Scientist: The site on this bacterial DUF721 domain-containing protein is helical, with leucine, isoleucine and valine side chains lying among charged and polar ones. How does a minibinder cover the greasy part while accommodating its neighbours?

The target sequence is MRKKNTELLSDVIRQVLREHHLDRPLNEKRLIESWPLVLGTNIMQYTSELVVKNRILYVTLTSSVLRHDLFMSREEIKKSLNDRVGVEVIVDIVFK

The starting binder, 93 residues long, is SLEEKIARLYKEAIDLLEELMGLLKKAERGELPWKAAVDVAQKTVDTVEELIRQVIRSGNAEEEVRVFKAHLTILKQLRDILAQRWREQLAAQ

Here is the predicted structure of the unmutated complex.
Amino acid sequence: MRKKNTELLSDVIRQVLREHHLDRPLNEKRLIESWPLVLGTNIMQYTSELVVKNRILYVTLTSSVLRHDLFMSREEIKKSLNDRVGVEVIVDIVFK
Amino acid sequence: SLEEKIARLYKEAIDLLEELMGLLKKAERGELPWKAAVDVAQKTVDTVEELIRQVIRSGNAEEEVRVFKAHLTILKQLRDILAQRWREQLAAQ
């Protein structure tokens, strides 16, 4: 009974997400929430904006040294962020 | 009984999600404010939180609790997305 209930609730949640095209916004939110998980919580004191638009993560950083360092690692960061979500959410990262 | 309470909370969560689907259709068409969908999403979060508490009390349900907690995480994220749509709607007025 109760094991069957967890499966049905999961199915209804997936139905809501799929039918109302909420998968993409959800995955974008999960990717943004992964930013401090991939880079370490301290990154948030230097990150003033995170937004996904058109499959590009736009990152605004308050440190030009950090911006340069993260730009050099952007492909690894992109892969780590997408891997944590489990789907390819973004194809590029733009540092501002 | 505890099992009867768990069954009622589970059914309530399903019913709230079905209600939410209807509200989402109307909000997407501009027939209802997004606040209505946010309120039902919040009720769903609250219901699943209570469901988890009662399942923990039932004992020997560690895997079930873990699965329901994963559902709760998704439902909170969904509520937050709908709340953002409501804020955007208010800003456009």
């Amino acid at each position: 009974m109760r094991k069957k209930n967890t499966e049905l609730l999961s199915d209804v949640i997936r139905q809501v997400l799929r039918e109302h095209h909420l998968d993409r916004p959800l995955n974008e939110k999960r990717l943004i929430e992964s930013w401090p998980l991939v880079l370490g919580t301290n990154i948030m004191q230097y990150t003033s904006e995170l937004v996904v638009k058109n499959r590009i993560l736009y990152v605004t950083l308050t440190s030009s040294v950090l911006r340069h360092d993260l730009f050099m690692s952007r492909e690894e960061i992109k892969k780590s962020l997408n891997d944590r979500v489990g789907v390819e959410v973004i194809v590029d990262i733009v540092f501002k | 009984s505890l099992e009867e309470k768990i069954a009622r909370l589970y059914k309530e969560a399903i019913d709230l999600l079905e209600e939410l689907m209807g509200l989402l259709k109307k909000a997407e068409r501009g027939e209802l404010p997004w606040k209505a969908a946010v309120d039902v999403a919040q009720k769903t979060v609250d219901t699943v939180e209570e469901l988890i508490r009662q399942v923990i009390r039932s004992g020997n349900a560690e895997e079930e609790v873990r699965v329901f907690k994963a559902h709760l995480t998704i439902l909170k994220q969904l509520r937050d997305i709908l709340a953002q749509r409501w804020r955007e709607q208010l800003a456009a007025q």

Colleague: It meets the site mainly with helices 1 and 3. All the structures and outcomes here are computed predictions, and none is an experimental measurement. Each variant is made from the working design, the best one so far, and compared with it.

Scientist: What does I to F at position 74 do? On binder helix 3, I74 only grazes the target's I13, L17 and L26.

Colleague: The variant ranks far worse and is dropped. It cannot be placed on the target with confidence, so there are no new contacts to read. The ring may be too bulky for this spot.

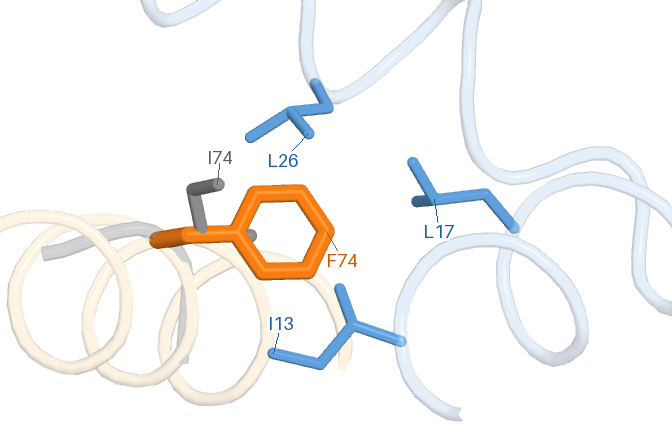
I to F at binder position 74, with the old side chain gray, the new one orange, and target I13, L17 and L26 blue. Only one of the repeated predictions is pictured each time, with dashes for its possible hydrogen bonds; only those that persist from model to model count as bonds in the text.

Scientist: And I to T at position 74, replacing the same lightly touching isoleucine?

Colleague: That ranks far better and becomes the working design. T74 hydrogen-bonds to target R30. The binder's Q77 also gains a bond to R30, and its H71 gains one to target S10 while leaving target T6. A small side chain with a hydroxyl probably suits the nearby arginine better than pure hydrocarbon does.

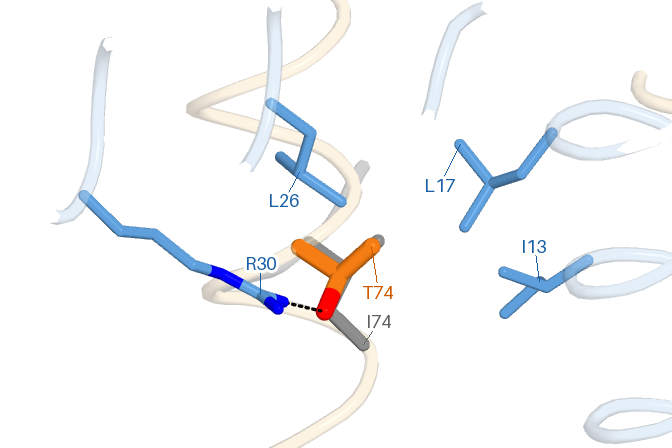
I to T at position 74, with target I13, L17, L26 and R30.

Scientist: On helix 1, take E to M at position 3 with L to Q at position 24. E3 forms a salt bridge with target R2, and L24 rests against target H20.

Colleague: Together they rank far lower, with no reliable placement of the binder. Losing either the charge pair or the nonpolar contact could be responsible, and the two cannot be separated here.

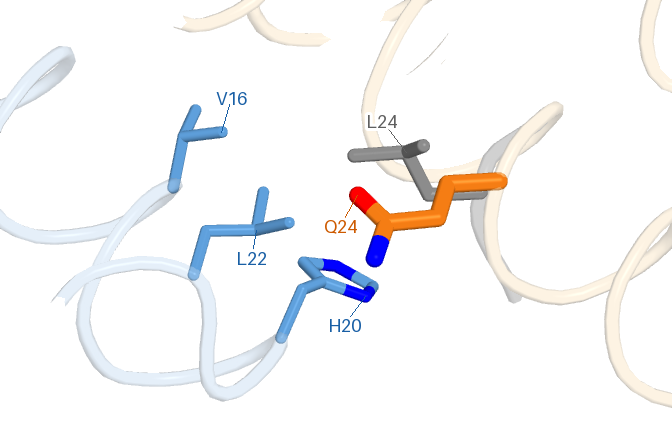
L to Q at position 24, overlaid on the earlier design's pose, with target V16, H20 and L22.

Scientist: What about I to M at position 81? This helix 3 isoleucine lies against target P25 and L26.

Colleague: It ranks far worse. M81 reaches the same two residues, but binder D80 loses its salt bridge and packing with target K29, and binder Q77 stops packing against target R30. The stiffer, branched isoleucine may hold this end of the helix in position.

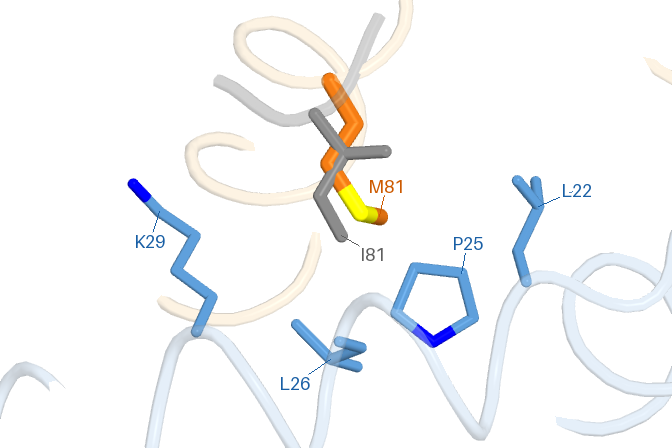
I to M at position 81, with target L22, P25, L26 and K29.

Scientist: On helix 2, V55 just brushes target R2. How does V to M at position 55 fare?

Colleague: The rank is about the same, and valine stays. M55 makes no lasting target contact, and the binder's E3, S58 and E64 lose their polar links to R2. Those links may therefore matter less than they appear to.

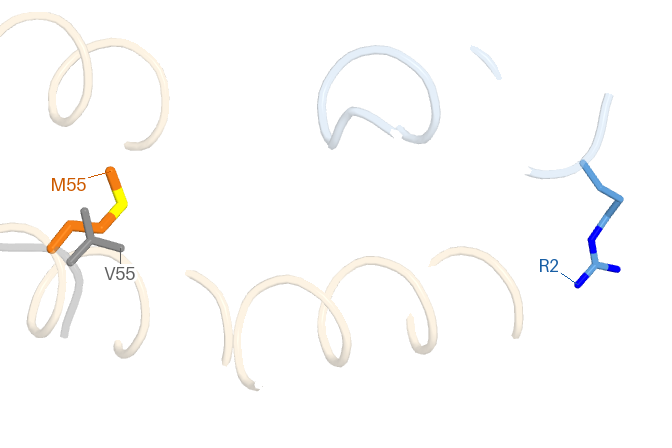
V to M at position 55, with target R2.

Scientist: Consider E to M at position 28 plus E to L at position 64. On helix 1, E28 touches and hydrogen-bonds to target H20. On helix 3, E64 lies against target R2 in a salt bridge.

Colleague: This pair ranks far lower. M28 contacts target H20 and L22 without the hydrogen bond, and L64 has no steady partner. Binder E3 and S58 lose their links to R2, and binder H71 its bond to target S10. Shedding so much polar pairing at once may be the cost, though neither change is isolated.

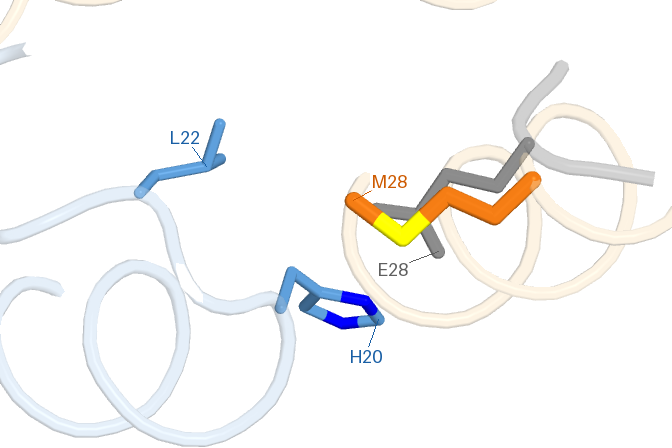
E to M at position 28, with target H20 and L22.

Scientist: What of E to Y at position 18 with F to L at position 68? E18 on helix 1 has no stable target contact, while F68 on helix 3 covers target T6 and L9.

Colleague: The variant ranks higher, and both changes enter the working design. Y18 settles against target V12, while L68 only skims target L9. The tyrosine plausibly extends the cover over the nonpolar surface, but the gain belongs to the pair.

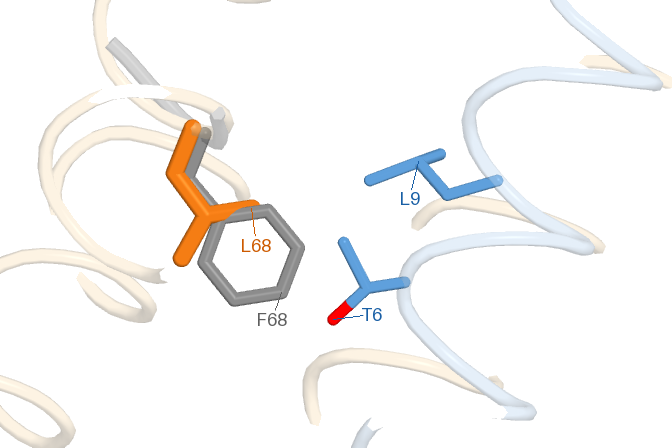
F to L at position 68, with target T6 and L9.

Scientist: And Q to W at position 77? From helix 3, Q77 lies along target L26, K29 and R30 and hydrogen-bonds to R30 and E33.

Colleague: Tryptophan ranks far worse. It keeps those neighbours and the bond to target E33, but not the bond to R30. Binder D80 also loses its salt bridge to target K29, although it no longer sits near the like charge of E33. The large ring probably disturbs this polar cluster.

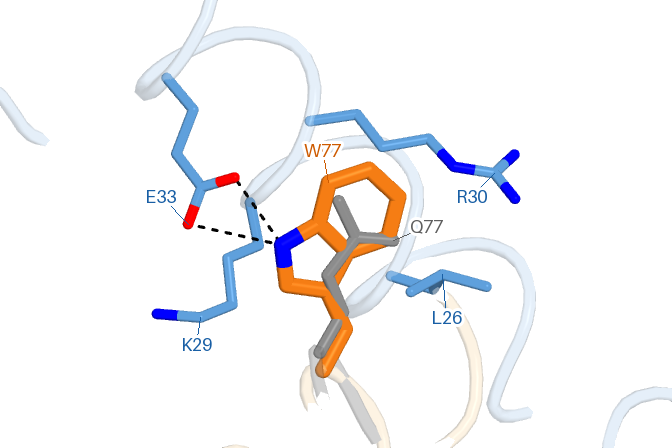
Q to W at position 77, with target L26, K29, R30 and E33.

Scientist: Suppose I to V at position 14 comes with A to E at position 70. I14 on helix 1 meets target L8 and L9, and A70 on helix 3 makes no consistent contact.

Colleague: The rank hardly moves, and neither change is kept. V14 meets the same two leucines, and E70 finds no target partner, so the interface seems little altered.

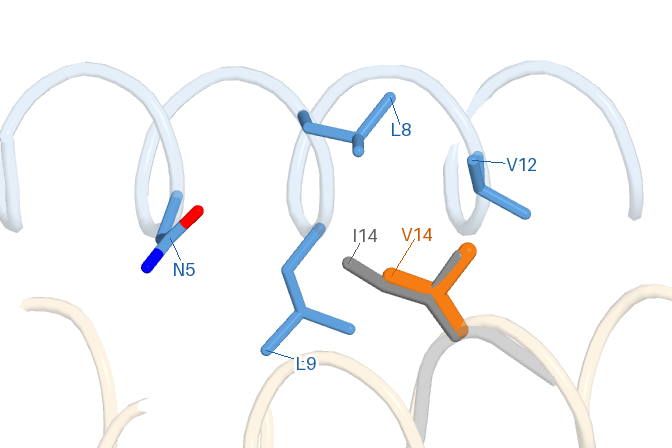
I to V at position 14, with target N5, L8, L9 and V12.

Scientist: L82 on helix 3 also lacks a steady target contact. What happens with L to F at position 82?

Colleague: It ranks better and is carried forward. F82 reaches target L22. Binder L17 now meets target I13 and binder L78 meets target L17, while binder L75 leaves I13. The larger ring likely covers nonpolar surface that leucine falls short of.

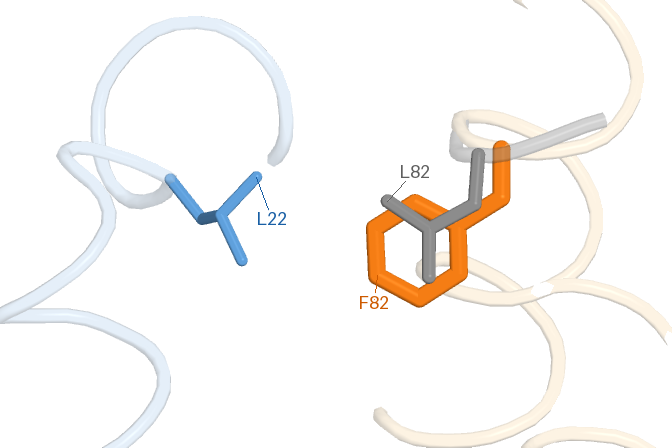
L to F at position 82, with target L22.

Scientist: How about V to H at position 67, where the helix 3 valine lightly touches target T6 and S10?

Colleague: The two rank about level, so V67 remains. H67 only grazes T6, and binder H71 loses its bond to S10. This looks like a rim position that contributes little.

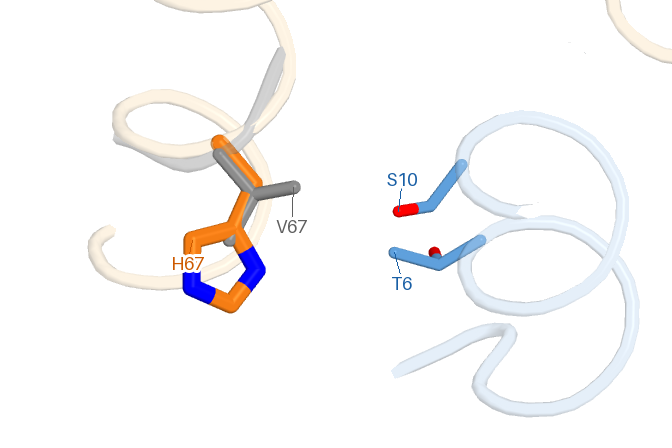
V to H at position 67, with target T6 and S10.

Scientist: Return to binder I81, against target P25 and L26. What does I to A at position 81 give?

Colleague: A variant that ranks far lower. Alanine loses steady contact with the target. Binder Q77 gives up its packing with target K29 and its bond to E33, and binder M21 its backbone bond to target H20, though binder T74 picks up target L17. Given the methionine result, the position seems to need isoleucine's shape as well as its bulk.

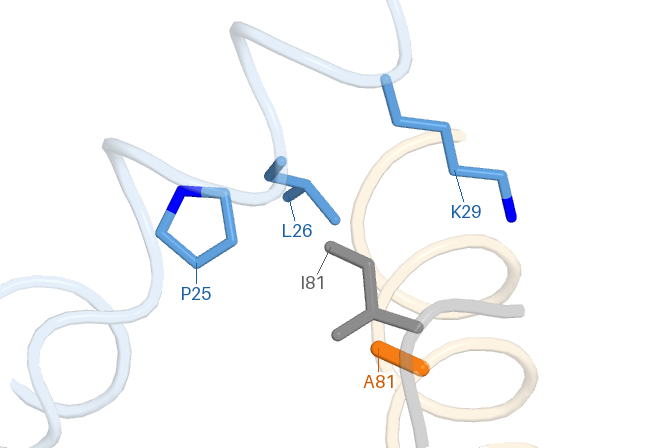
I to A at position 81, with target P25, L26 and K29.

Scientist: Binder T74 hydrogen-bonds to target R30. What about T to V at position 74?

Colleague: Valine ranks worse. It makes only glancing contact with target I13, L26 and R30, and the hydrogen bond is gone. Valine has nearly threonine's shape, with a methyl replacing the hydroxyl, so the comparison points to the hydroxyl as the useful part.

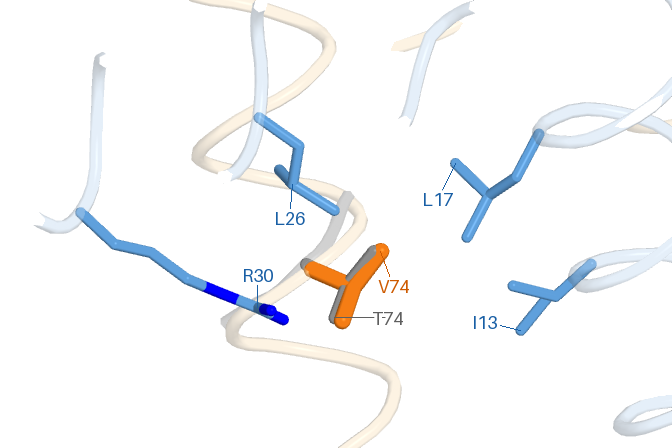
T to V at position 74, with target I13, L17, L26 and R30.

Scientist: Take Y to T at position 18 together with L to I at position 24. Y18 sits against target V12, and L24 against target H20.

Colleague: The combination ranks lower. T18 no longer reaches V12. I24 still touches H20, but binder E28 loses both its packing and its hydrogen bond there. Either the uncovered valine or the disturbance around the histidine could explain it.

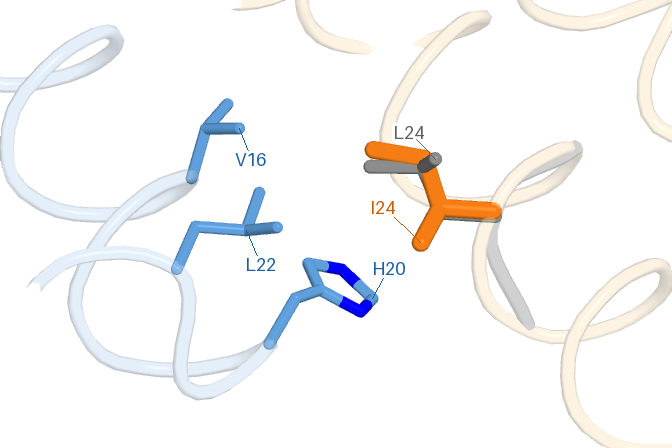
L to I at position 24, with target V16, H20 and L22.

Scientist: And I to V at position 14 alone, where isoleucine contacts target L8 and L9?

Colleague: Its rank is essentially unchanged, and I14 stays. Valine keeps both contacts, so the extra carbon appears dispensable.

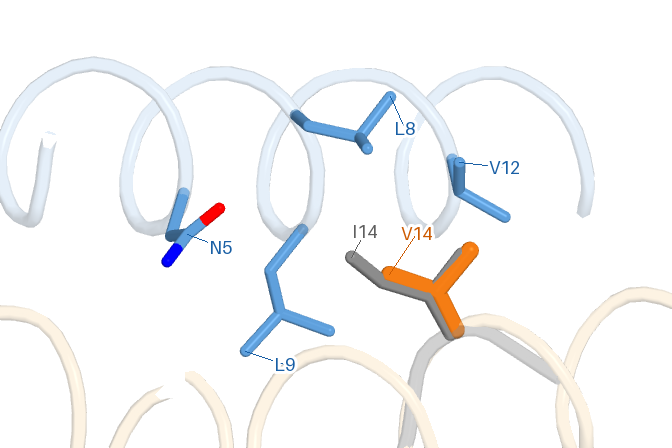
I to V at position 14, beside target N5, L8, L9 and V12.

Scientist: On helix 1, the binder's L17 nestles against target V12 and I13. What follows from L to K at position 17?

Colleague: That variant ranks far worse. K17 touches target L9 as well as V12 and I13, so lost contacts do not explain it. More likely, a charged amine is costly to pull out of water among nonpolar side chains.

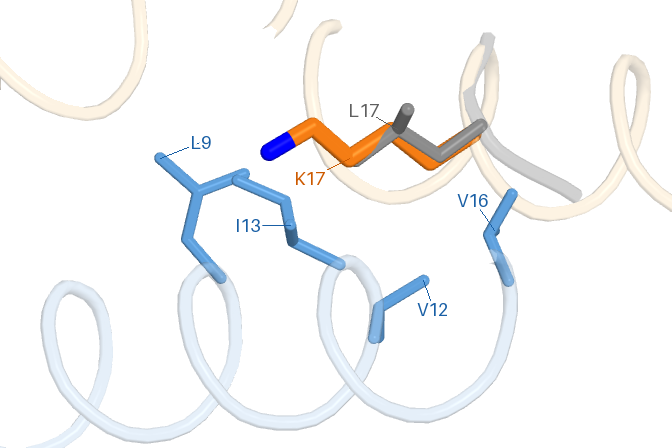
L to K at position 17, with target L9, V12, I13 and V16.

Scientist: What if I to V at position 14 is paired with Q to E at position 77? I14 touches target L8 and L9. Q77 contacts target L26, K29, R30 and E33, hydrogen-bonding to the latter two.

Colleague: It ranks about even with the working design and is not adopted. V14 keeps both leucines. E77 lies along target L26, K29 and R30 and forms a salt bridge with R30, but sits near the negative E33. Attraction and repulsion may roughly cancel.

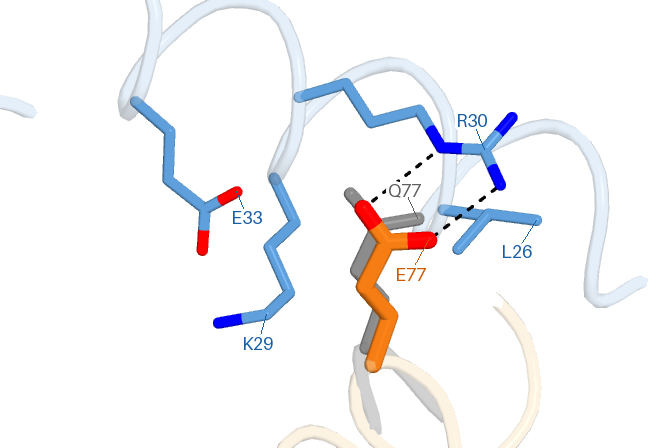
Q to E at position 77, with target L26, K29, R30 and E33.

Scientist: On helix 3, H71 touches target L9, S10 and I13 and hydrogen-bonds to S10. How does H to N at position 71 compare?

Colleague: It ranks much the same, and histidine is retained. N71 keeps the S10 bond and the I13 contact but leaves L9, while binder L75 regains target I13. A smaller polar side chain apparently does a similar job.

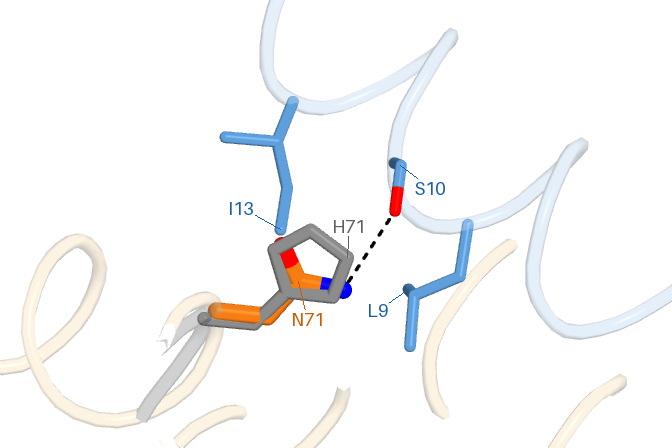
H to N at position 71, with target L9, S10 and I13.

Scientist: Which design comes out best overall?

Colleague: The one carrying I to T at position 74, E to Y at position 18, F to L at position 68 and L to F at position 82. It ranks far higher than the start, and its interface is predicted with confidence.

Its sequence is SLEEKIARLYKEAIDLLYELMGLLKKAERGELPWKAAVDVAQKTVDTVEELIRQVIRSGNAEEEVRVLKAHLTTLKQLRDIFAQRWREQLAAQ

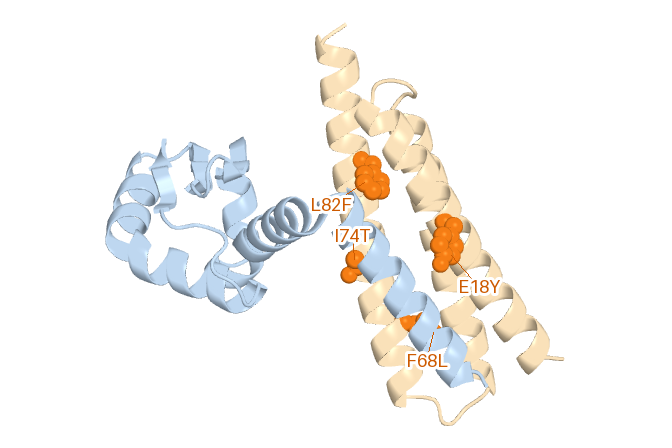
The whole final complex, with the target pale blue, the binder pale orange, and side chains that differ from the start as orange spheres.

Scientist: So what does this target want from a binder?

Colleague: The predictions favor nonpolar cover over the target's L8, L9, V12, I13 and V16. Binder helix 1 supplies it with isoleucine or valine at 14, leucine at 17, methionine at 21 and tyrosine at 18, although the evidence for tyrosine comes only from paired changes. On helix 3, they favor isoleucine at 81 against target P25 and L26, and phenylalanine at 82 against target L22.

Where the target turns polar, they favor modestly sized hydrogen-bonding partners: threonine at 74 and glutamine at 77 for target R30, with glutamate tolerated at 77, and histidine or asparagine at 71 for target S10. Binder L24 and E28 at target H20, and binder D80 at target K29, look worth preserving, though none is changed alone. Binder positions 55, 67 and 70 appear more forgiving.

The predictions disfavor lysine at binder position 17, large rings at 74 or 77, removal of the hydroxyl at 74, and either a tiny or a long, flexible side chain at 81.